Student: The target is the DUF3788 domain-containing protein from Eubacteriales: MYERMLIKEVQPSMEDIFSTIGKEGEKHWKILDEFFRSSYDIEAEIRFPFGNSYGWGVRYRHRSKTLCYMFPENGAFTVFFQIGKQEVARVLEKLADFLPRTVEIWEKRYPCGEGGWLYYRVLKPEEINDIKELIKFKKKPVR

The starting minibinder is: NIMTFYELALEVEQLIKDGLSKKEGYDYVEKSAKKIARENPDFDMDNTDEYHDFVNEWIDDWFAQ

Folding the sequences together gives this model.
């Protein structure tokens, strides 16, 4: 369930990724991909960044700044990103506006300073709006 | 693995609170990430680079105000 793509020697194509995450996952992924590309100067690369704990993912960078990784899984994908000290106040101001699941993910983050590392598995389309907001806290859209 | 690099981020946070400069932080992360990559056969240079980027981003945020 939600198995990652763990064979380092076999780099997936985007078609392999979409097949793995399924039709609903593909729709969610493409909405986020379109948001990234329309909002930032995006470089997206298929990478094996953190060993067998995470497997293959797609790194979304704005110029030299990593916005997130998206890790395909059997039937879904997880968005992995960091919220730093400068962004925490914005997150806290918006907590009441986020979905309960977004608040739970924030509360269960891996804490680092006042912020931390968030792992957001996308299961429903309404969650995408909260992910977009969190990414905008990290980096203000350039368009 | 990711837990080891998370522990590095916590360690760097404490060193910066104790007076480590921004440049010293970058140097510490680079040295430590290379050591972690050498000691963990599941990692390669790409893993080091990406984790290096995450921890350096945190350093940048700390010194930005």
């Amino acid at each position: 369930m939600y198995e990652r793509m763990l064979i380092k020697e076999v780099q997936p194509s985007m078609e392999d990724i979409f097949s793995t995450i399924g039709k609903e996952g593909e729709k969610h992924w493409k909405i986020l991909d379109e948001f990234f590309r329309s909002s930032y100067d995006i470089e997206a690369e298929i990478r094996f960044p953190f060993g067998n704990s995470y497997g293959w993912g797609v790194r979304y960078r704005h110029r030299s700044k990593t916005l997130c990784y998206m890790f395909p899984e059997n039937g879904a994908f997880t968005v992995f990103f960091q919220i730093g000290k400068q962004e925490v106040a914005r997150v806290l101001e918006k907590l009441a506006d986020f979905l309960p699941r977004t608040v739970e993910i924030w509360e269960k983050r891996y804490p680092c300073g006042e912020g931390g590392w968030l792992y957001y598995r996308v299961l429903k389309p309404e969650e995408i709006n909260d992910i977009k907001e969190l990414i905008k806290f990290k980096k203000k859209p350039v368009r | 693995n990711i837990m080891t690099f998370y522990e590095l981020a916590l360690e760097v946070e404490q060193l910066i609170k104790d007076g480590l400069s921004k440049k010293e932080g970058y140097d510490y992360v680079e040295k430590s990430a290379k050591k972690i990559a050498r000691e963990n056969p599941d990692f390669d240079m790409d893993n080091t680079d990406e984790y290096h980027d995450f921890v350096n981003e945190w350093i940048d945020d700390w010194f930005a105000q």

Tutor: All structures and binding outcomes here come from a model rather than from measurement.

Student: What do the binder mutations Y6H, D53Y and W62Y do in the first trial?

Tutor: They are computed to be unfavorable. In the parent sequence, binder Tyr6 rests against target Tyr110, Pro111 and Trp117, binder Asp53 pairs with target Arg61, and binder Trp62 hardly participates. The variant has no reliable pose, but a smaller ring and a lost charge are plausible costs.

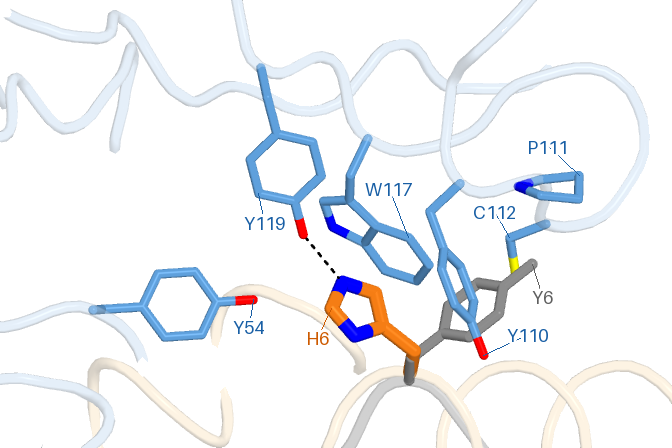
Y6H is shown near target Tyr110, Pro111 and Trp117, with the old side chain gray, the new one orange and target residues blue. Dashes in these pictures mark polar contacts in a single prediction; the discussion ignores those that don't recur across predictions.

Student: What about E13K, Y51Q and F54E?

Tutor: This trial is computed to be strongly unfavorable. Binder Phe54 originally sits among target Phe50, Tyr69 and Phe80, where burying a carboxylate could be costly. Binder Glu13 hydrogen-bonds to the backbone of target Gly113, and binder Tyr51 grazes target Phe50. Their replacements cannot be placed with confidence.

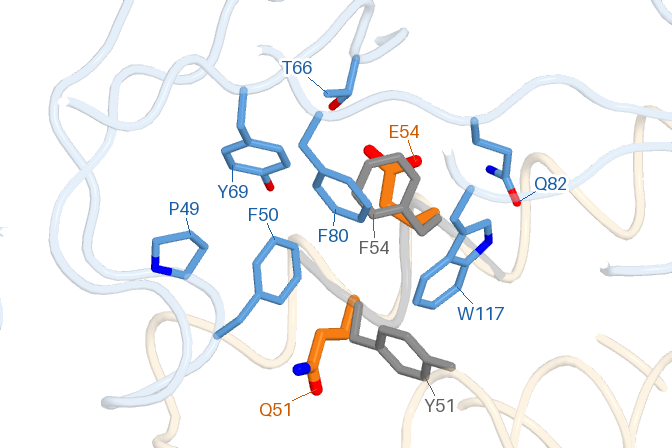
F54E and Y51Q are overlaid on the earlier pose, near target Phe50, Tyr69 and Phe80.

Student: And L10D, W58I and Q65N?

Tutor: The computed effect is unfavorable. Binder Leu10 and Trp58 both cover target Cys112, while binder Gln65 is peripheral. Adding charge and removing a large ring may spoil that nonpolar cover, though the new pose is uncertain.

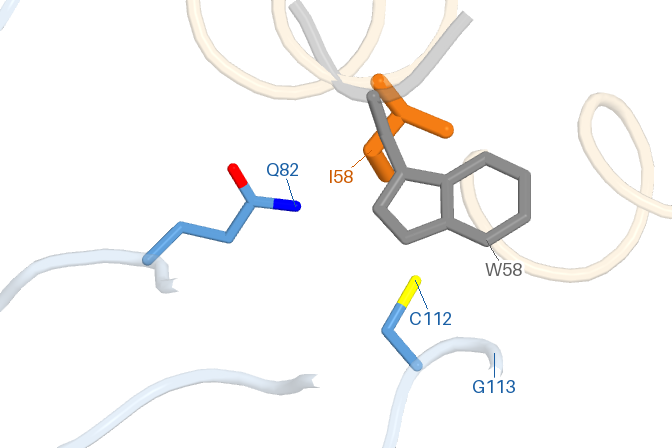
W58I is shown beside target Gln82, Cys112 and Gly113.

Student: How does Y6K with E57Q fare?

Tutor: The pair is computed to be unfavorable. It removes the ring of binder Tyr6 and the charge that binder Glu57 offers to target Lys65 and Lys138. Either loss could matter, and no dependable pose emerges.

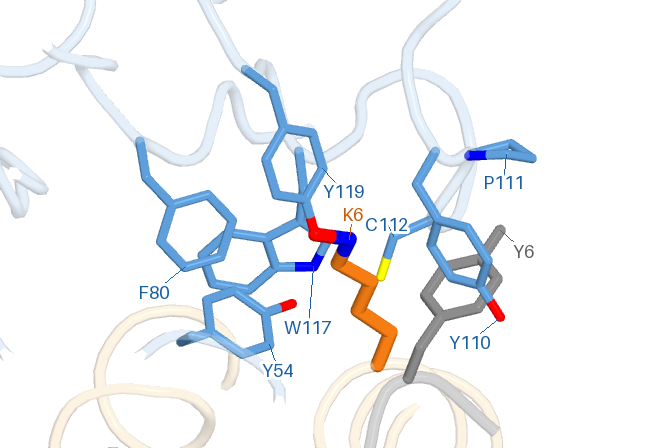
Y6K is shown near target Phe80, Tyr110 and Trp117.

Student: Suppose Y6K comes with D44Q and Q65L instead?

Tutor: That too is computed to be unfavorable, so the start remains the parent sequence. Neutralizing binder Asp44 rules out its salt bridge to target Lys8. The pose is again unresolved, and although Y6K is common to both trials, neither isolates it.

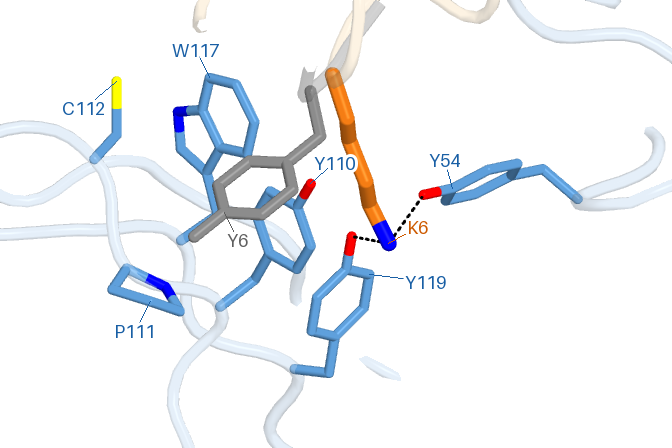
Y6K appears beside target Tyr110, Pro111 and Trp117.

Student: What happens with F5P and Y6E?

Tutor: These mutations are computed to be favorable, and both enter the parent sequence. In the first helix, binder Glu6 gives up a hydrogen bond to the backbone of target Pro111 but bonds to target Tyr54 and Tyr119, while still lying against Tyr110 and Trp117. Tyrosine hydroxyls are good donors for a carboxylate, which may explain why an acid suits this aromatic site. Binder Pro5 meets target Phe50, whereas the phenylalanine only brushed target Trp117.

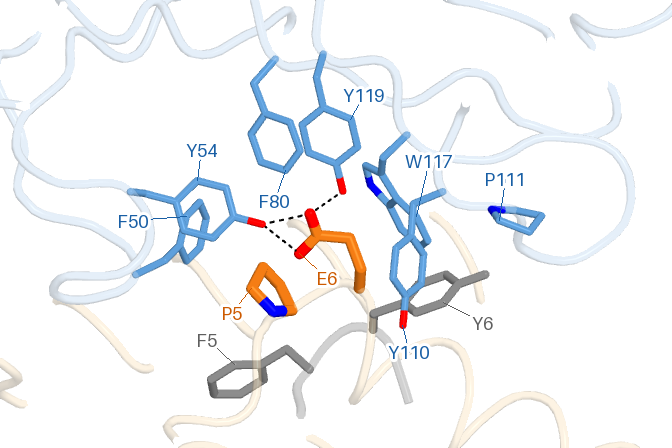
Y6E and F5P are shown with target Phe50, Tyr54, Trp117 and Tyr119.

Student: What do E7Q and E50Q give?

Tutor: The result is computed to be unfavorable. Binder Glu50, in the third helix, forms salt bridges with target Arg47 and Arg59. Glutamine loses both, gaining a hydrogen bond to the backbone of target Pro49. Binder position 7 is marginal either way, so the lost charge pairing is the likelier cause.

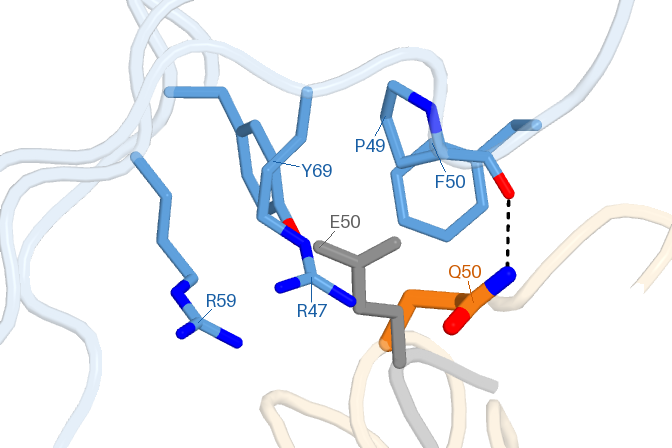
E50Q is shown near target Arg47, Pro49 and Arg59.

Student: And E50D with W62Y?

Tutor: Computed to be favorable, this pair is carried forward. Binder Asp50 keeps both salt bridges and adds a hydrogen bond to target Tyr69, suggesting that the shorter acid fits better. Binder Tyr62 loses the tryptophan's backbone hydrogen bond to target Lys85, though it could contribute in other ways.

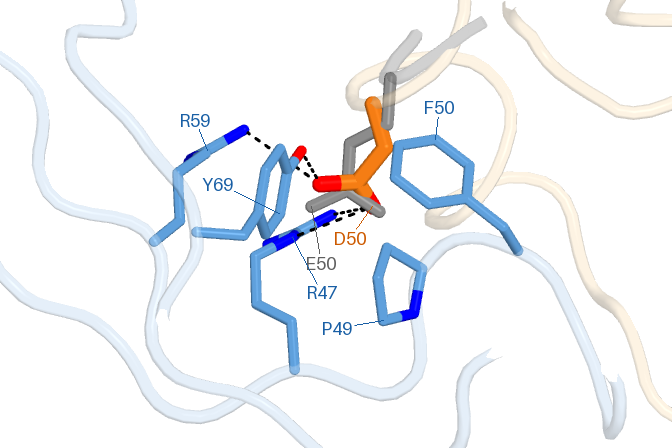
E50D is shown among target Arg47, Arg59 and Tyr69.

Student: How about E6K and D50K?

Tutor: Together they are computed to be strongly unfavorable. No credible pose results, but binder Lys50 would presumably repel the target's arginines, and the charged amine of binder Lys6 cannot accept hydrogen bonds from the target's tyrosines.

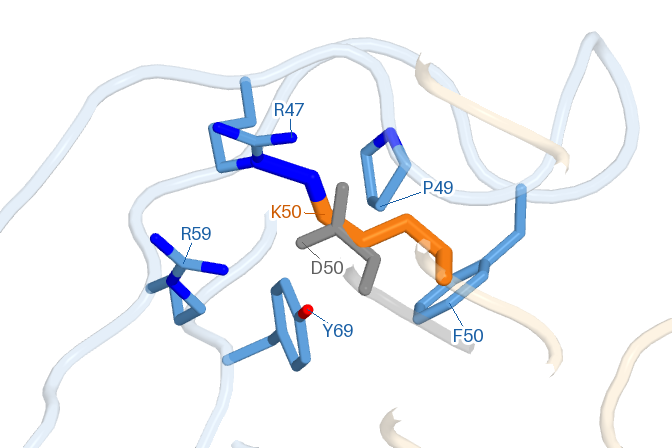
D50K is shown near target Arg47, Arg59 and Tyr69.

Student: What comes of E6N and E57N?

Tutor: This trial is computed to be unfavorable. Binder Asn6 still bonds to target Tyr54 and Tyr119 but no longer reaches Phe80, and binder position 57 stays marginal. A shorter, neutral side chain may fill the site less well, although the contacts change little.

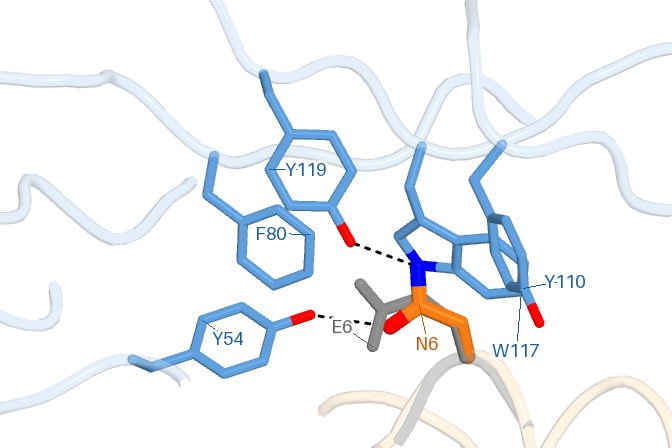
E6N is shown with target Tyr54, Phe80 and Tyr119.

Student: And A33L, N47M and E57Q?

Tutor: The computed effect is strongly favorable, and all three join the parent sequence. Binder Met47 trades a hydrogen bond to the backbone of target Phe48 for packing against target Phe48 and Phe50, good partners for a flexible nonpolar chain. Binder Gln57 bonds to the backbone of target Thr66, and binder Asp44 regains its pairing with target Lys8. Binder Leu33, in the second helix, makes no lasting target contact. No single mutation can take the credit.

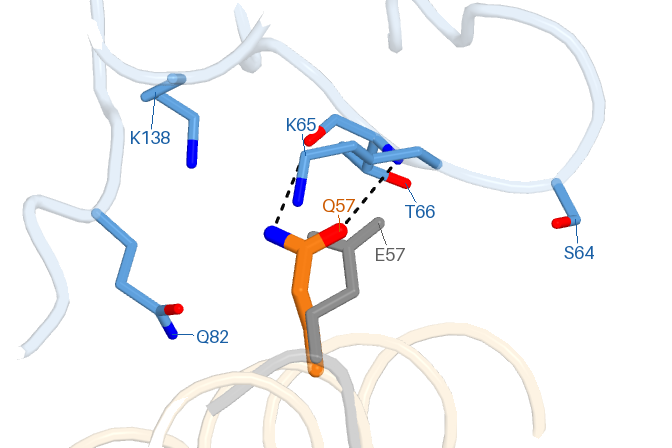
E57Q is shown beside target Lys65, Thr66 and Gln82.

Student: What do E6R, D53W and F54M do?

Tutor: They are computed to be strongly unfavorable. Binder Arg6 loses the hydrogen bonds to target Tyr54 and Tyr119. Binder Trp53 exchanges a salt bridge with target Arg61 for contact with target Thr66 and Tyr69. Binder Met54 keeps the same aromatic neighbors, making it a less obvious suspect.

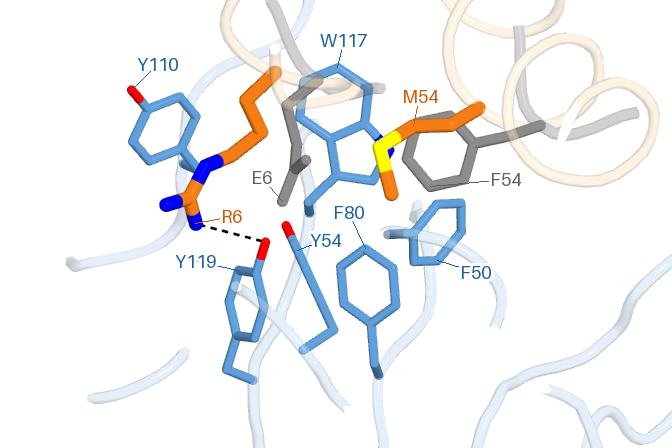
E6R and F54M are shown near target Phe50, Tyr54, Trp117 and Tyr119.

Student: What about E6V with D50W?

Tutor: Here too the computed outcome is strongly unfavorable. Valine's side chain cannot hydrogen-bond to the target's tyrosines, and tryptophan offers the target's arginines bulk in place of negative charge. That is inference, since the pose is unreliable.

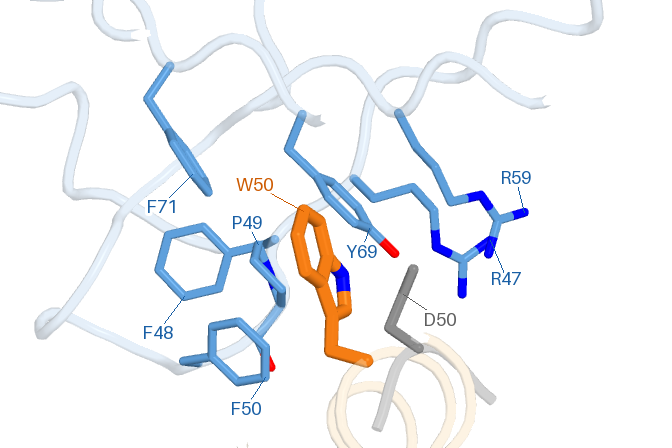
D50W is shown with target Arg47, Phe50, Arg59 and Tyr69.

Student: How do D46R, M47F and D61E turn out?

Tutor: The combination is computed to be strongly unfavorable. Binder Arg46 loses the aspartate's salt bridge to target Arg47, and binder Phe47 touches target Phe48 and Pro49 but not Phe50. Binder Glu61 reaches target Lys65 while abandoning backbone hydrogen bonds to target Lys85 and Gln86. Any of these losses could contribute.

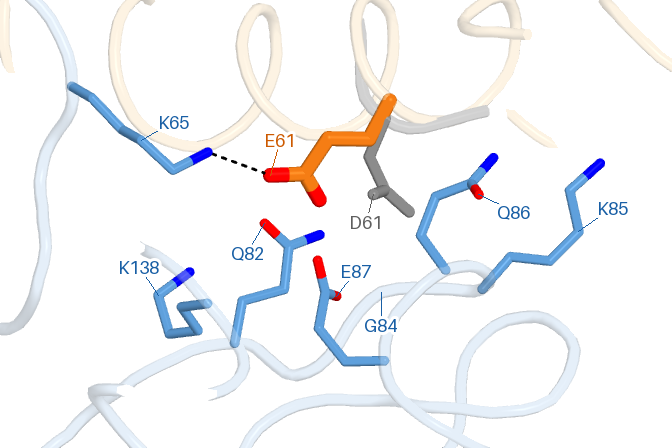
D61E is shown near target Lys65, Lys85 and Gln86.

Student: And D50E with W58V?

Tutor: That pair is computed to be unfavorable. Binder Trp58 spans target Gln82, Cys112 and Trp117, a surface that valine scarcely reaches. Binder Glu50 retains its salt bridges, so lost packing seems the larger cost, though binder Asp46 also loses a backbone hydrogen bond to target Arg47.

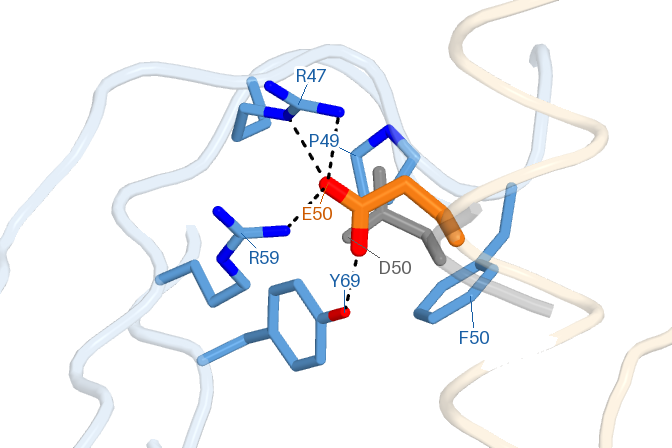
D50E is shown among target Arg47, Arg59 and Tyr69.

Student: What if D50E is paired with D61Q?

Tutor: Again the result is computed to be unfavorable. Binder Gln61 replaces a like-charge encounter with target Glu87 by a hydrogen bond, yet loses its bonds to the target backbone. Binder Asp46 loses the same hydrogen bond as before, hinting that the longer acid at binder position 50 disturbs its neighbor.

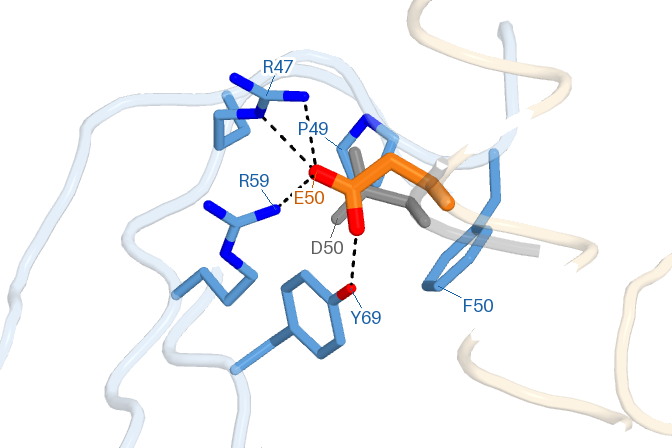
D50E appears beside target Arg47, Phe50 and Arg59.

Student: What happens with I16L, T48F and F54A?

Tutor: These are computed to be favorable and pass into the parent sequence. Binder Ala54 loses target Phe80, keeps target Phe50 and Trp117, and bonds through its backbone to target Gln82. Binder Trp58 gains target Ile83 and Gly116, perhaps because alanine lets the helix settle closer. Binder Leu16 and Phe48 have no persistent target contacts, but indirect effects remain possible.

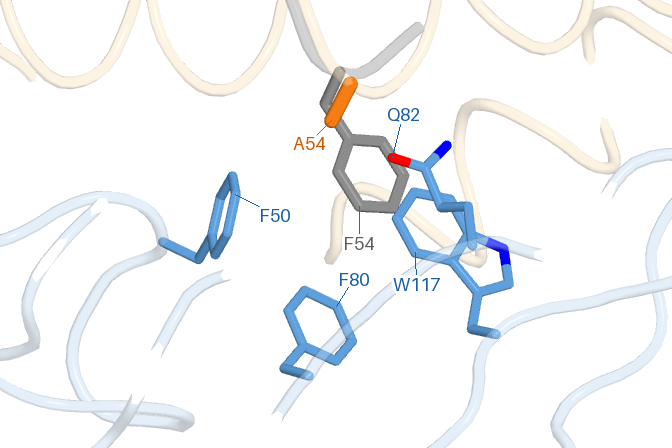
F54A is shown with target Phe50, Phe80, Gln82 and Trp117.

Student: And E6K with D61N?

Tutor: This trial is computed to be strongly unfavorable. Binder Lys6 touches only target Tyr110, losing both tyrosine hydrogen bonds, and binder Asn61 loses its bonds to target Lys85. The binder also shifts position, so some losses may be indirect.

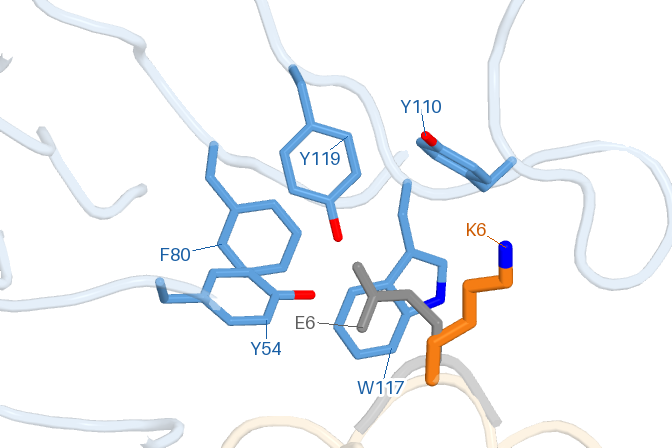
E6K is shown near target Tyr54, Tyr110 and Tyr119.

Student: Which design is best overall?

Tutor: The one carrying F5P, Y6E, I16L, A33L, N47M, T48F, E50D, F54A, E57Q and W62Y. It is computed to be far more favorable than the start, with a confidently predicted interface.

Its sequence is: NIMTPEELALEVEQLLKDGLSKKEGYDYVEKSLKKIARENPDFDMDMFDDYHDAVNQWIDDYFAQ

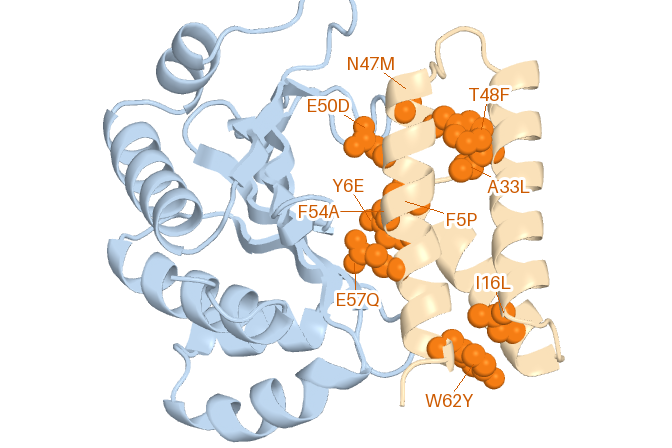
The final complex shows the target in pale blue, the binder in pale orange and side chains that differ from the start as orange spheres.

Student: So what does this target want from a binder?

Tutor: The predictions favor two well-placed acids: binder Glu6 for target Tyr54 and Tyr119, and binder Asp50 for target Arg47, Arg59 and Tyr69. Binder Asp46 adds a salt bridge to target Arg47, and binder Asp61 engages the backbone of target Lys85.

They also favor nonpolar cover, with binder Pro5 and Met47 on target Phe50 and the broad ring of binder Trp58 on target Gln82, Cys112 and Trp117. Binder position 54 can be as small as alanine.

Because the mutations come in groups, individual preferences are inferred. On the binder, the predictions argue against positive charge at positions 6, 46 and 50, lengthening or neutralizing Asp50 and Asp61, placing an acid at 54, and shrinking Trp58.